Substitutions in a nanobody designed against a VOC family protein

The starting design is a 116-residue nanobody (VHH), and modelling finds no settled way for it to sit on its target, a VOC family protein from a Clostridiales bacterium, or possibly one domain of that protein. Every structure and verdict here comes from computed predictions of the interface, with no experiment behind it.

Target sequence: MIEVYLSFNGNAAEAAAFYQQVFDAPEPYIMRFSDMPREEQEQTPPGAEDLVMYANVKTYAGDIMMSDMMPGTSVTPNEGVWITFSHEDLGRLRKHFDALAKDGEVIMPLEQTFFSKLYGQVKDKFGFYWMIMSPE

Starting nanobody: EVQLVESGGGQVETGGSLRLSCQASGSLSRIIYMAWFRQRPGKEREFVATIYFFIPLTTYGSSVKGRFTISRDNAKSTVYLQMNSLKPEDTAVYYCYAKLEGSESWGQGTQVTVSS

Predicted starting complex, target first:
């Protein structure tokens, strides 16, 4: 199994809630440095207290794991990596595509192609690139 | 379920060194962090060190920083605590701890005794 692990610049908790909504997932598991016992929190690097140390959105199609970058570091997603969601239920594809596109950028509209009943491409509001498609 | 087994405890003179081991077994794929805690005679359990699995970070309690080092050997599913410059106040039962999604696991503990 290949699973997705995404890095964020301080907004991983927002992203977990977003992907939960996109995929109708159960409540995300979210652990911040501030959720640790008090003694351990005192040893947390300055500025990291509210950052997400680990989060997991358990979708029916697989887990989306996430964390925030430590203070002083950053990440910029790019089109070199695409997350592909494939499913036979066309209504489900439309729902997920439209939700992923909220505050994002539609790169290729979700529509029929020569190779698929529905295929589309979207850059979500966190900058991650998605292909949404039916298997046929 | 994760099972943790500590070893490497014993008696050592002040200023000496010991290395504790914690071998993990069971369902290991989603351990978020592992840690060492200790309980000194008559005291509450206290934090010693943490190693995070998804972030390249280790943290230490103020009383051990600079003297203790937490590390891991992934091939052996083992976390270590290297304890240097030991003091009588380091005498305690040392417990290995693992945090997973929605659960946690503790080892049985290993005794470290530092004599003067």

Residues are numbered sequentially along each chain, not by an antibody scheme. Each candidate is made from, and compared with, the working design, meaning the best one so far.

1. What is the expected effect of E101->V, in the binder's CDR3? It is expected to diminish binding. An acidic side chain gives way to a small hydrophobic one, but neither version has a reliable pose, so contacts cannot explain the drop. The starting design stays.

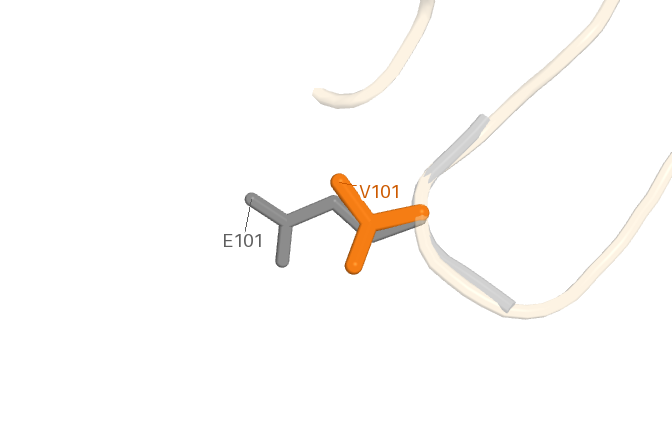
E101->V, with the old binder laid onto the new pose and no target residue near enough to draw; close-ups show old side chains in gray, new ones in orange and target residues in blue. Throughout, dashed lines are the polar contacts of just the one model drawn; the text goes by what most predictions agree on, which may be fewer bonds.

2. Do T50->N in CDR2 and E101->D in CDR3 leave binding intact? Yes, and they are predicted to improve it. A credible pose appears, in which the binder's N50 hydrogen-bonds to and rests against the target's helical E40. The binder's D101 lies against target strand residues Y29 and Y54, hydrogen-bonds to Y54 and N56, and forms a salt bridge with K58. Both pairings make chemical sense, though neither can be credited alone. Both substitutions enter the working design.

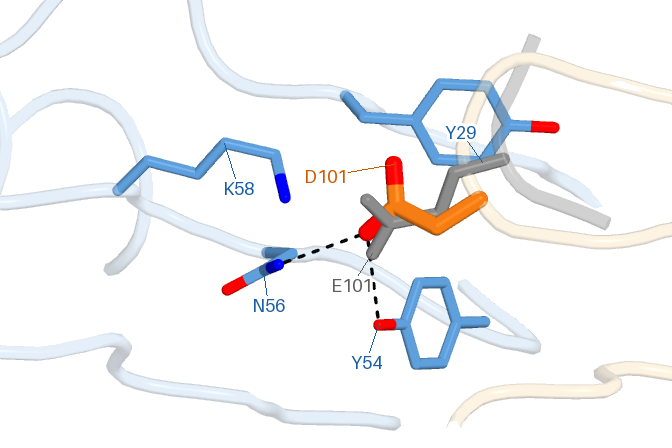
E101->D beside target residues Y29, Y54, N56 and K58.

3. Which way does binding move with I32->E in CDR1 and K99->G in CDR3? Sharply downward, by prediction, and the pose becomes uncertain. In the working design, the binder's I32 nestles against the target's Y29, M31 and Y54, while its K99 also leans on M31. Putting a charge on that hydrophobic patch and removing a side chain from it could each be costly. Neither is kept.

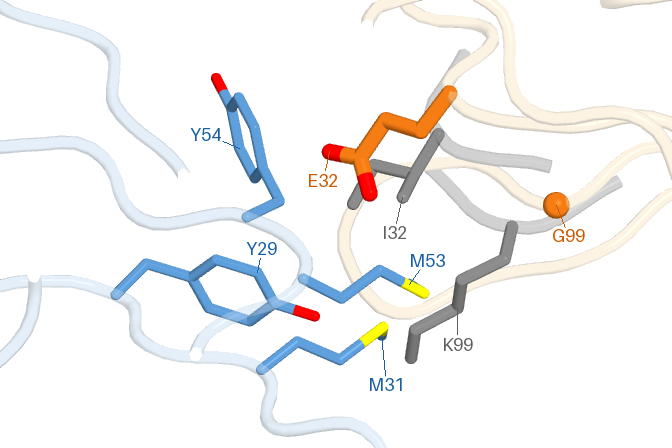
I32->E and K99->G with target residues Y29, M31, M53 and Y54.

4. If the binder carried F54->L and T59->Y, both in CDR2, would binding get stronger? No, it is predicted to weaken greatly, with no dependable pose. The binder's F54 normally meets the target's aromatic Y5 and Y54, and its T59 touches the target's Q43. Leucine may cover those rings less well, or tyrosine may crowd the helix around Q43. The pair is dropped.

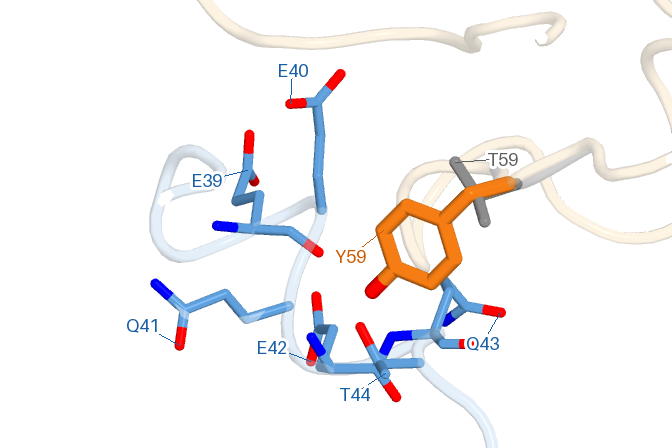
T59->Y, with the variant laid onto the earlier design's pose, near target residues E39 through T44.

5. Does Y52->F in CDR2 help or hurt? It hurts predicted binding, and the placement is no longer clear. The binder's Y52 rests on the target's M53, and phenylalanine removes only its hydroxyl. That suggests a polar tip matters here, although the tyrosine shows no hydrogen bond to the target that would explain it. Y52 stays.

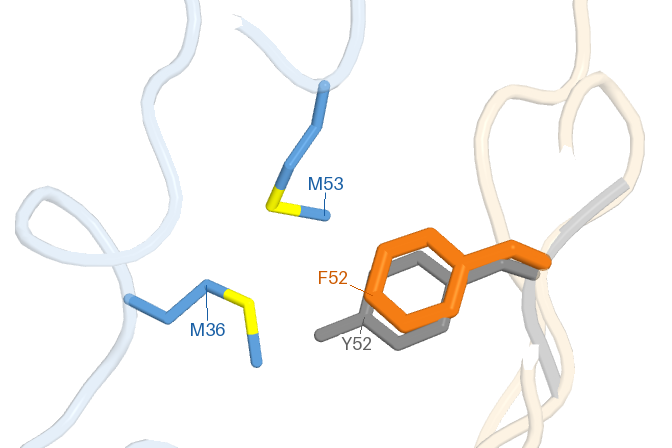
Y52->F beside target residues M36 and M53.

6. Does a candidate with R30->I in CDR1 and I55->E in CDR2 at least match the working design? No, it is predicted to fall far short and has no convincing pose. The binder's R30, despite lying near the target's positive K58, forms salt bridges with E3 and D63 and presses against D63 and M65. Isoleucine cannot make those bridges. Meanwhile, glutamate puts a charge where the binder's I55 meets the target's F33. Either could account for the loss, and both are discarded.

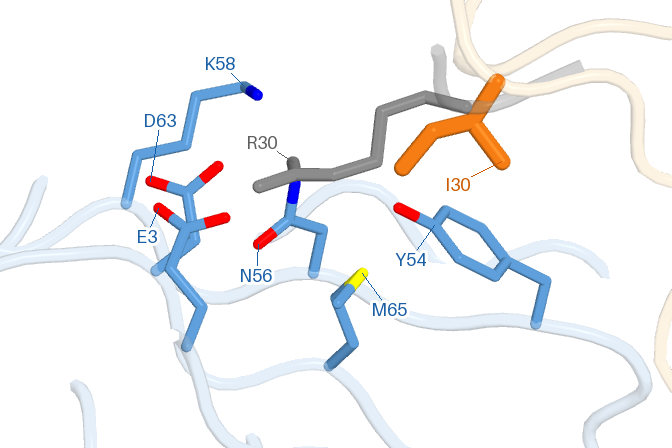
R30->I among target residues E3, Y54, N56, K58, D63 and M65.

7. What should we expect from Y52->F together with G102->L in CDR3? A large predicted loss of binding, with no trustworthy pose. The binder's Y52 lies on the target's M53, whereas G102 only grazes the target's Y29. The drop is steeper than with Y52->F alone, so leucine may add crowding or restrict a loop that needs glycine's flexibility. The working design is unchanged.

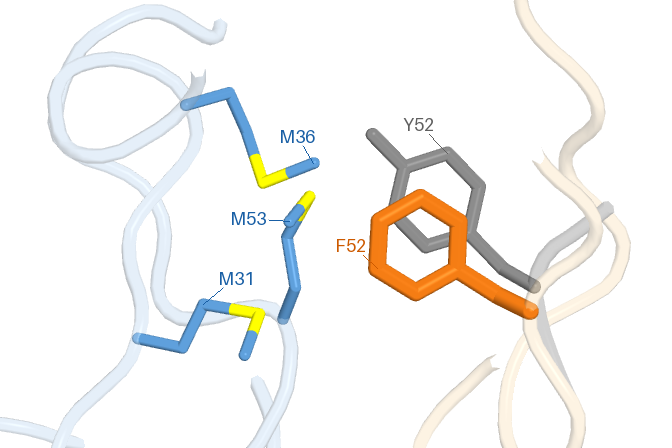
Y52->F with target residues M31, M36 and M53.

8. Does binding survive Y33->V in CDR1 combined with Y52->F? No, it is predicted to be impaired, and the pose is unresolved. The binder's Y33 covers the target's M31 and M36, which a short valine would struggle to do. However, Y52->F, next to the target's M53, already hurts by itself, so valine's share is unclear. Both tyrosines remain.

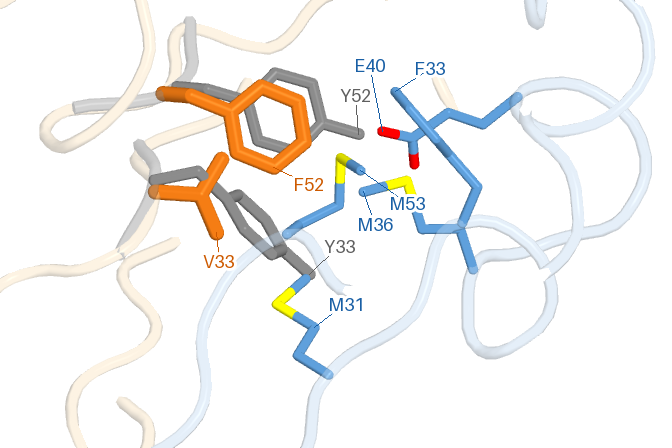
Y52->F and Y33->V with target residues M31, F33, M36, E40 and M53.

9. In which direction do R30->H and I32->L, both in CDR1, shift binding? Predicted binding deteriorates steeply, and no firm pose emerges. Histidine is shorter than arginine and mostly neutral, making it a poor partner for the target's E3 and D63. Leucine stays hydrophobic but presents a different shape to the target's Y29, M31 and Y54. The two effects cannot be separated, and neither substitution is retained.

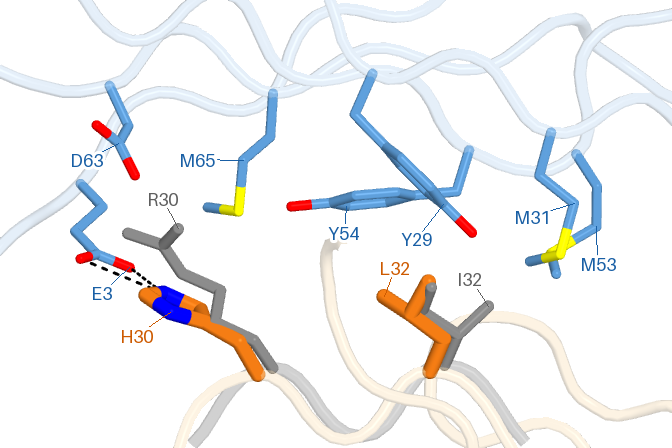
R30->H and I32->L with target residues E3, Y29, M31, M53, Y54, D63 and M65.

10. Would Y33->M in CDR1 and F54->K in CDR2 strengthen binding? No, the prediction is that it weakens, leaving the pose in doubt. The binder gives up one ring against the target's M31 and M36 and another against its Y5 and Y54. Flexible chains, one of them charged, probably fit these surfaces less snugly. The candidate is set aside.

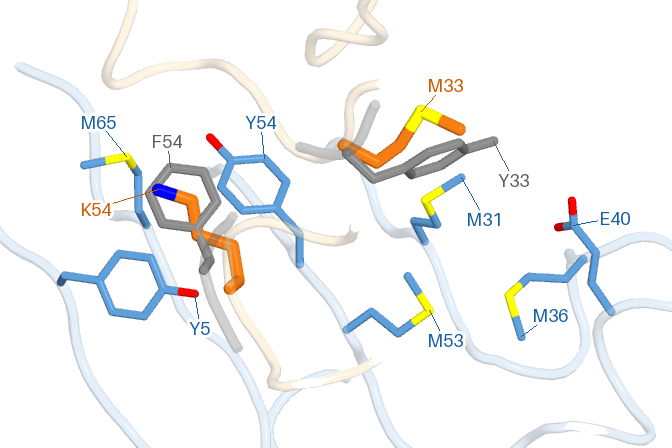
F54->K and Y33->M with target residues Y5, M31, M36, E40, M53, Y54 and M65.

11. Is Y52->R a help or a hindrance? A help to predicted binding. Arginine keeps tyrosine's contact with the target's M53 and adds a hydrogen bond to that residue's backbone. Nearby, the binder's I32 reaches M53 and its Y33 now touches and hydrogen-bonds to the target's E40, while its L57 leaves the target's F33. A long side chain with a hydrogen-donating tip seems to suit this spot, consistent with phenylalanine's poorer showing. R52 joins the working design.

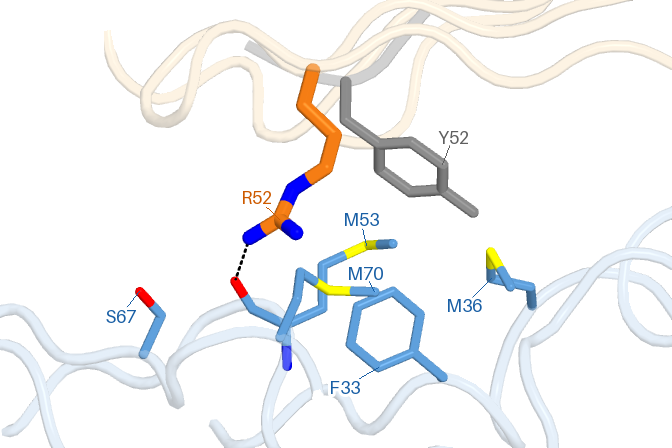
Y52->R with target residues F33, M36, M53, S67 and M70.

12. Does D101->E, which restores the starting residue, meet the working design's standard? Yes, and it is predicted to surpass it. Glutamate preserves aspartate's contacts with the target's Y29, Y54, N56 and K58, including the hydrogen bonds and salt bridge, and adds packing against N56. Its extra carbon probably gives a more comfortable reach, even though the binder's I32 loses the target's M53 and its L57 loses M70. This hints that N50 drove the gain in candidate 2. E101 is carried forward.

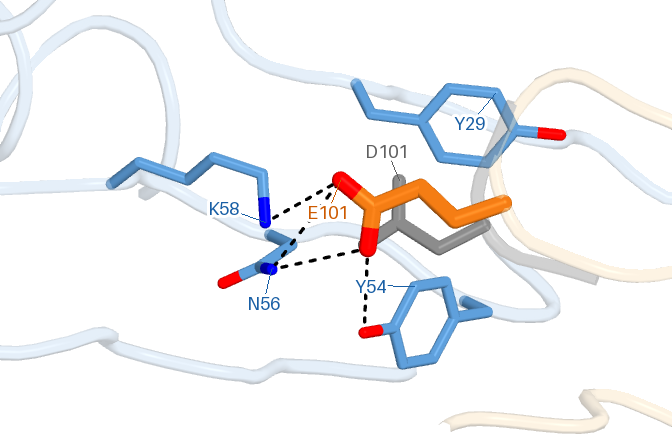
D101->E beside target residues Y29, Y54, N56 and K58.

13. What effect is expected of S29->N in CDR1 with I55->V in CDR2? They are expected to enhance binding. The binder's position 29 makes no lasting target contact with either residue, and its position 55, by now resting on the target's Y5, keeps that contact as valine. The contacts leave the gain unexplained. Both substitutions are adopted.

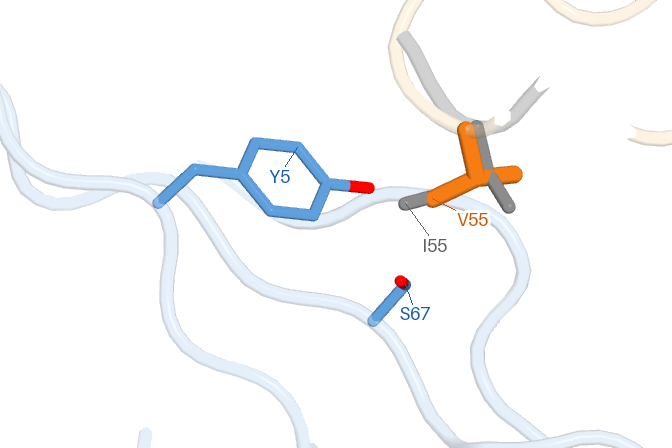
I55->V with target residues Y5 and S67.

14. Do K99->V and E101->V in CDR3 preserve binding? No, predicted binding suffers. The binder's V99 still touches the target's M31, and V101 still lies against Y29 and Y54. But the hydrogen bonds to Y54 and N56, the packing on N56 and the salt bridge with K58 all vanish, and the binder's R30 slips off the target's M65. Losing that polar network is the likeliest cause, though position 99 may contribute. K99 and E101 stay.

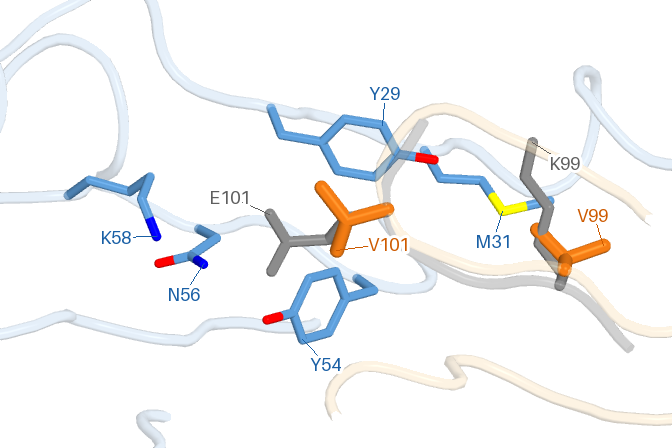
E101->V and K99->V with target residues Y29, M31, Y54, N56 and K58.

15. Where does binding go with R52->D and E101->L? Far downward in the prediction, with no assured pose. Aspartate is short and cannot donate arginine's hydrogen bond to the target's M53 backbone. Leucine cannot replace glutamate's polar bonds to the target's Y54, N56 and K58. Two anchors are probably lost at once, and the pair is rejected.

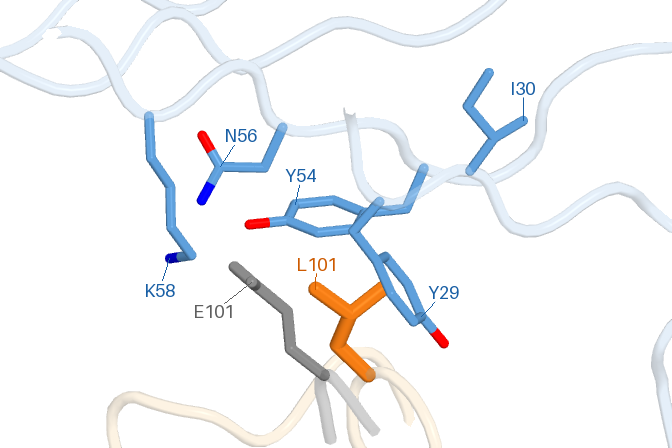
E101->L, with the variant laid onto the earlier design's pose, near target residues Y29, I30, Y54, N56 and K58.

16. With N50->D, would the binder hold on more tightly? No, it is predicted to bind much more weakly. The binder's N50 hydrogen-bonds to the target's E40. Aspartate is nearly the same size and lies against E40, but loses that bond and sets one negative charge beside another. Repulsion in place of a hydrogen bond is the natural reading. N50 is kept.

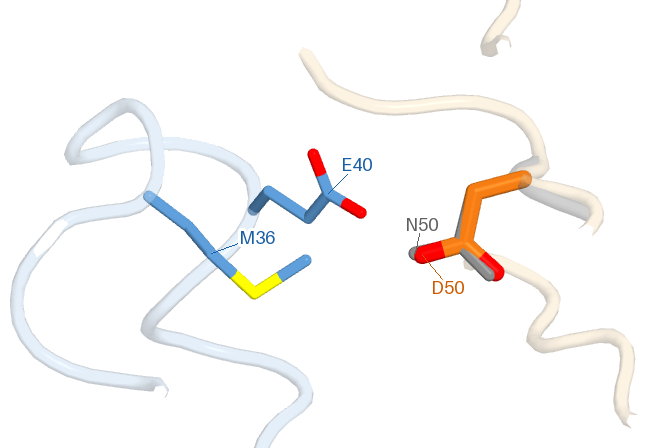
N50->D beside target residues M36 and E40.

The best design overall is candidate 13, which differs from the start by S29->N, T50->N, Y52->R and I55->V. It has a confidently modelled interface and far better predicted binding than the starting design.

Final nanobody: EVQLVESGGGQVETGGSLRLSCQASGSLNRIIYMAWFRQRPGKEREFVANIRFFVPLTTYGSSVKGRFTISRDNAKSTVYLQMNSLKPEDTAVYYCYAKLEGSESWGQGTQVTVSS

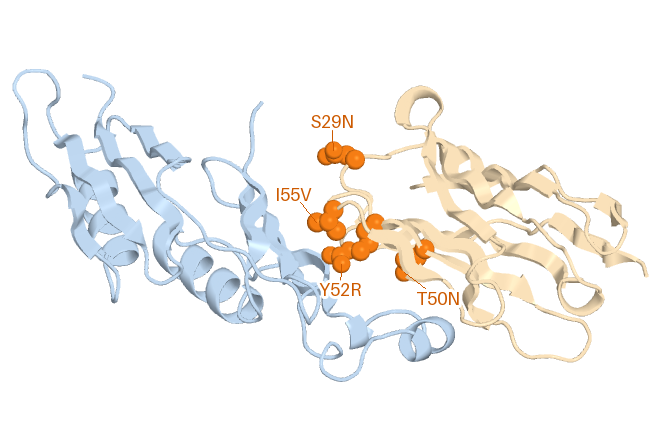
The final complex, with the target in pale blue, the binder in pale orange and side chains that differ from the start as orange spheres.

What does this target want from a binder? The predictions favor hydrophobic cover for its exposed strands, with well-matched polar anchors. Single substitutions give the clearest evidence: a neutral hydrogen-bond donor at binder position 50 for the target's E40, arginine at 52 for the M53 backbone, and glutamate at 101 for Y54, N56 and K58.

Paired substitutions and modelled contacts also support the binder's R30 against the target's E3 and D63. The hydrophobic cover comes from the binder's I32, Y33, F54, V55 and K99, spread over the target's Y5, Y29, M31, M36, M53, Y54 and M65. The binder's F37, F47 and Y97 meet the target's stretch from P37 to Q43, and its framework R45 forms a salt bridge with E39, though these positions are untested.

The predictions disfavor an acid at binder position 50, phenylalanine at 52 and hydrophobic replacements at 101. More tentatively, they argue against removing R30, adding charge to the hydrophobic contacts, or giving up the rings at 33 and 54.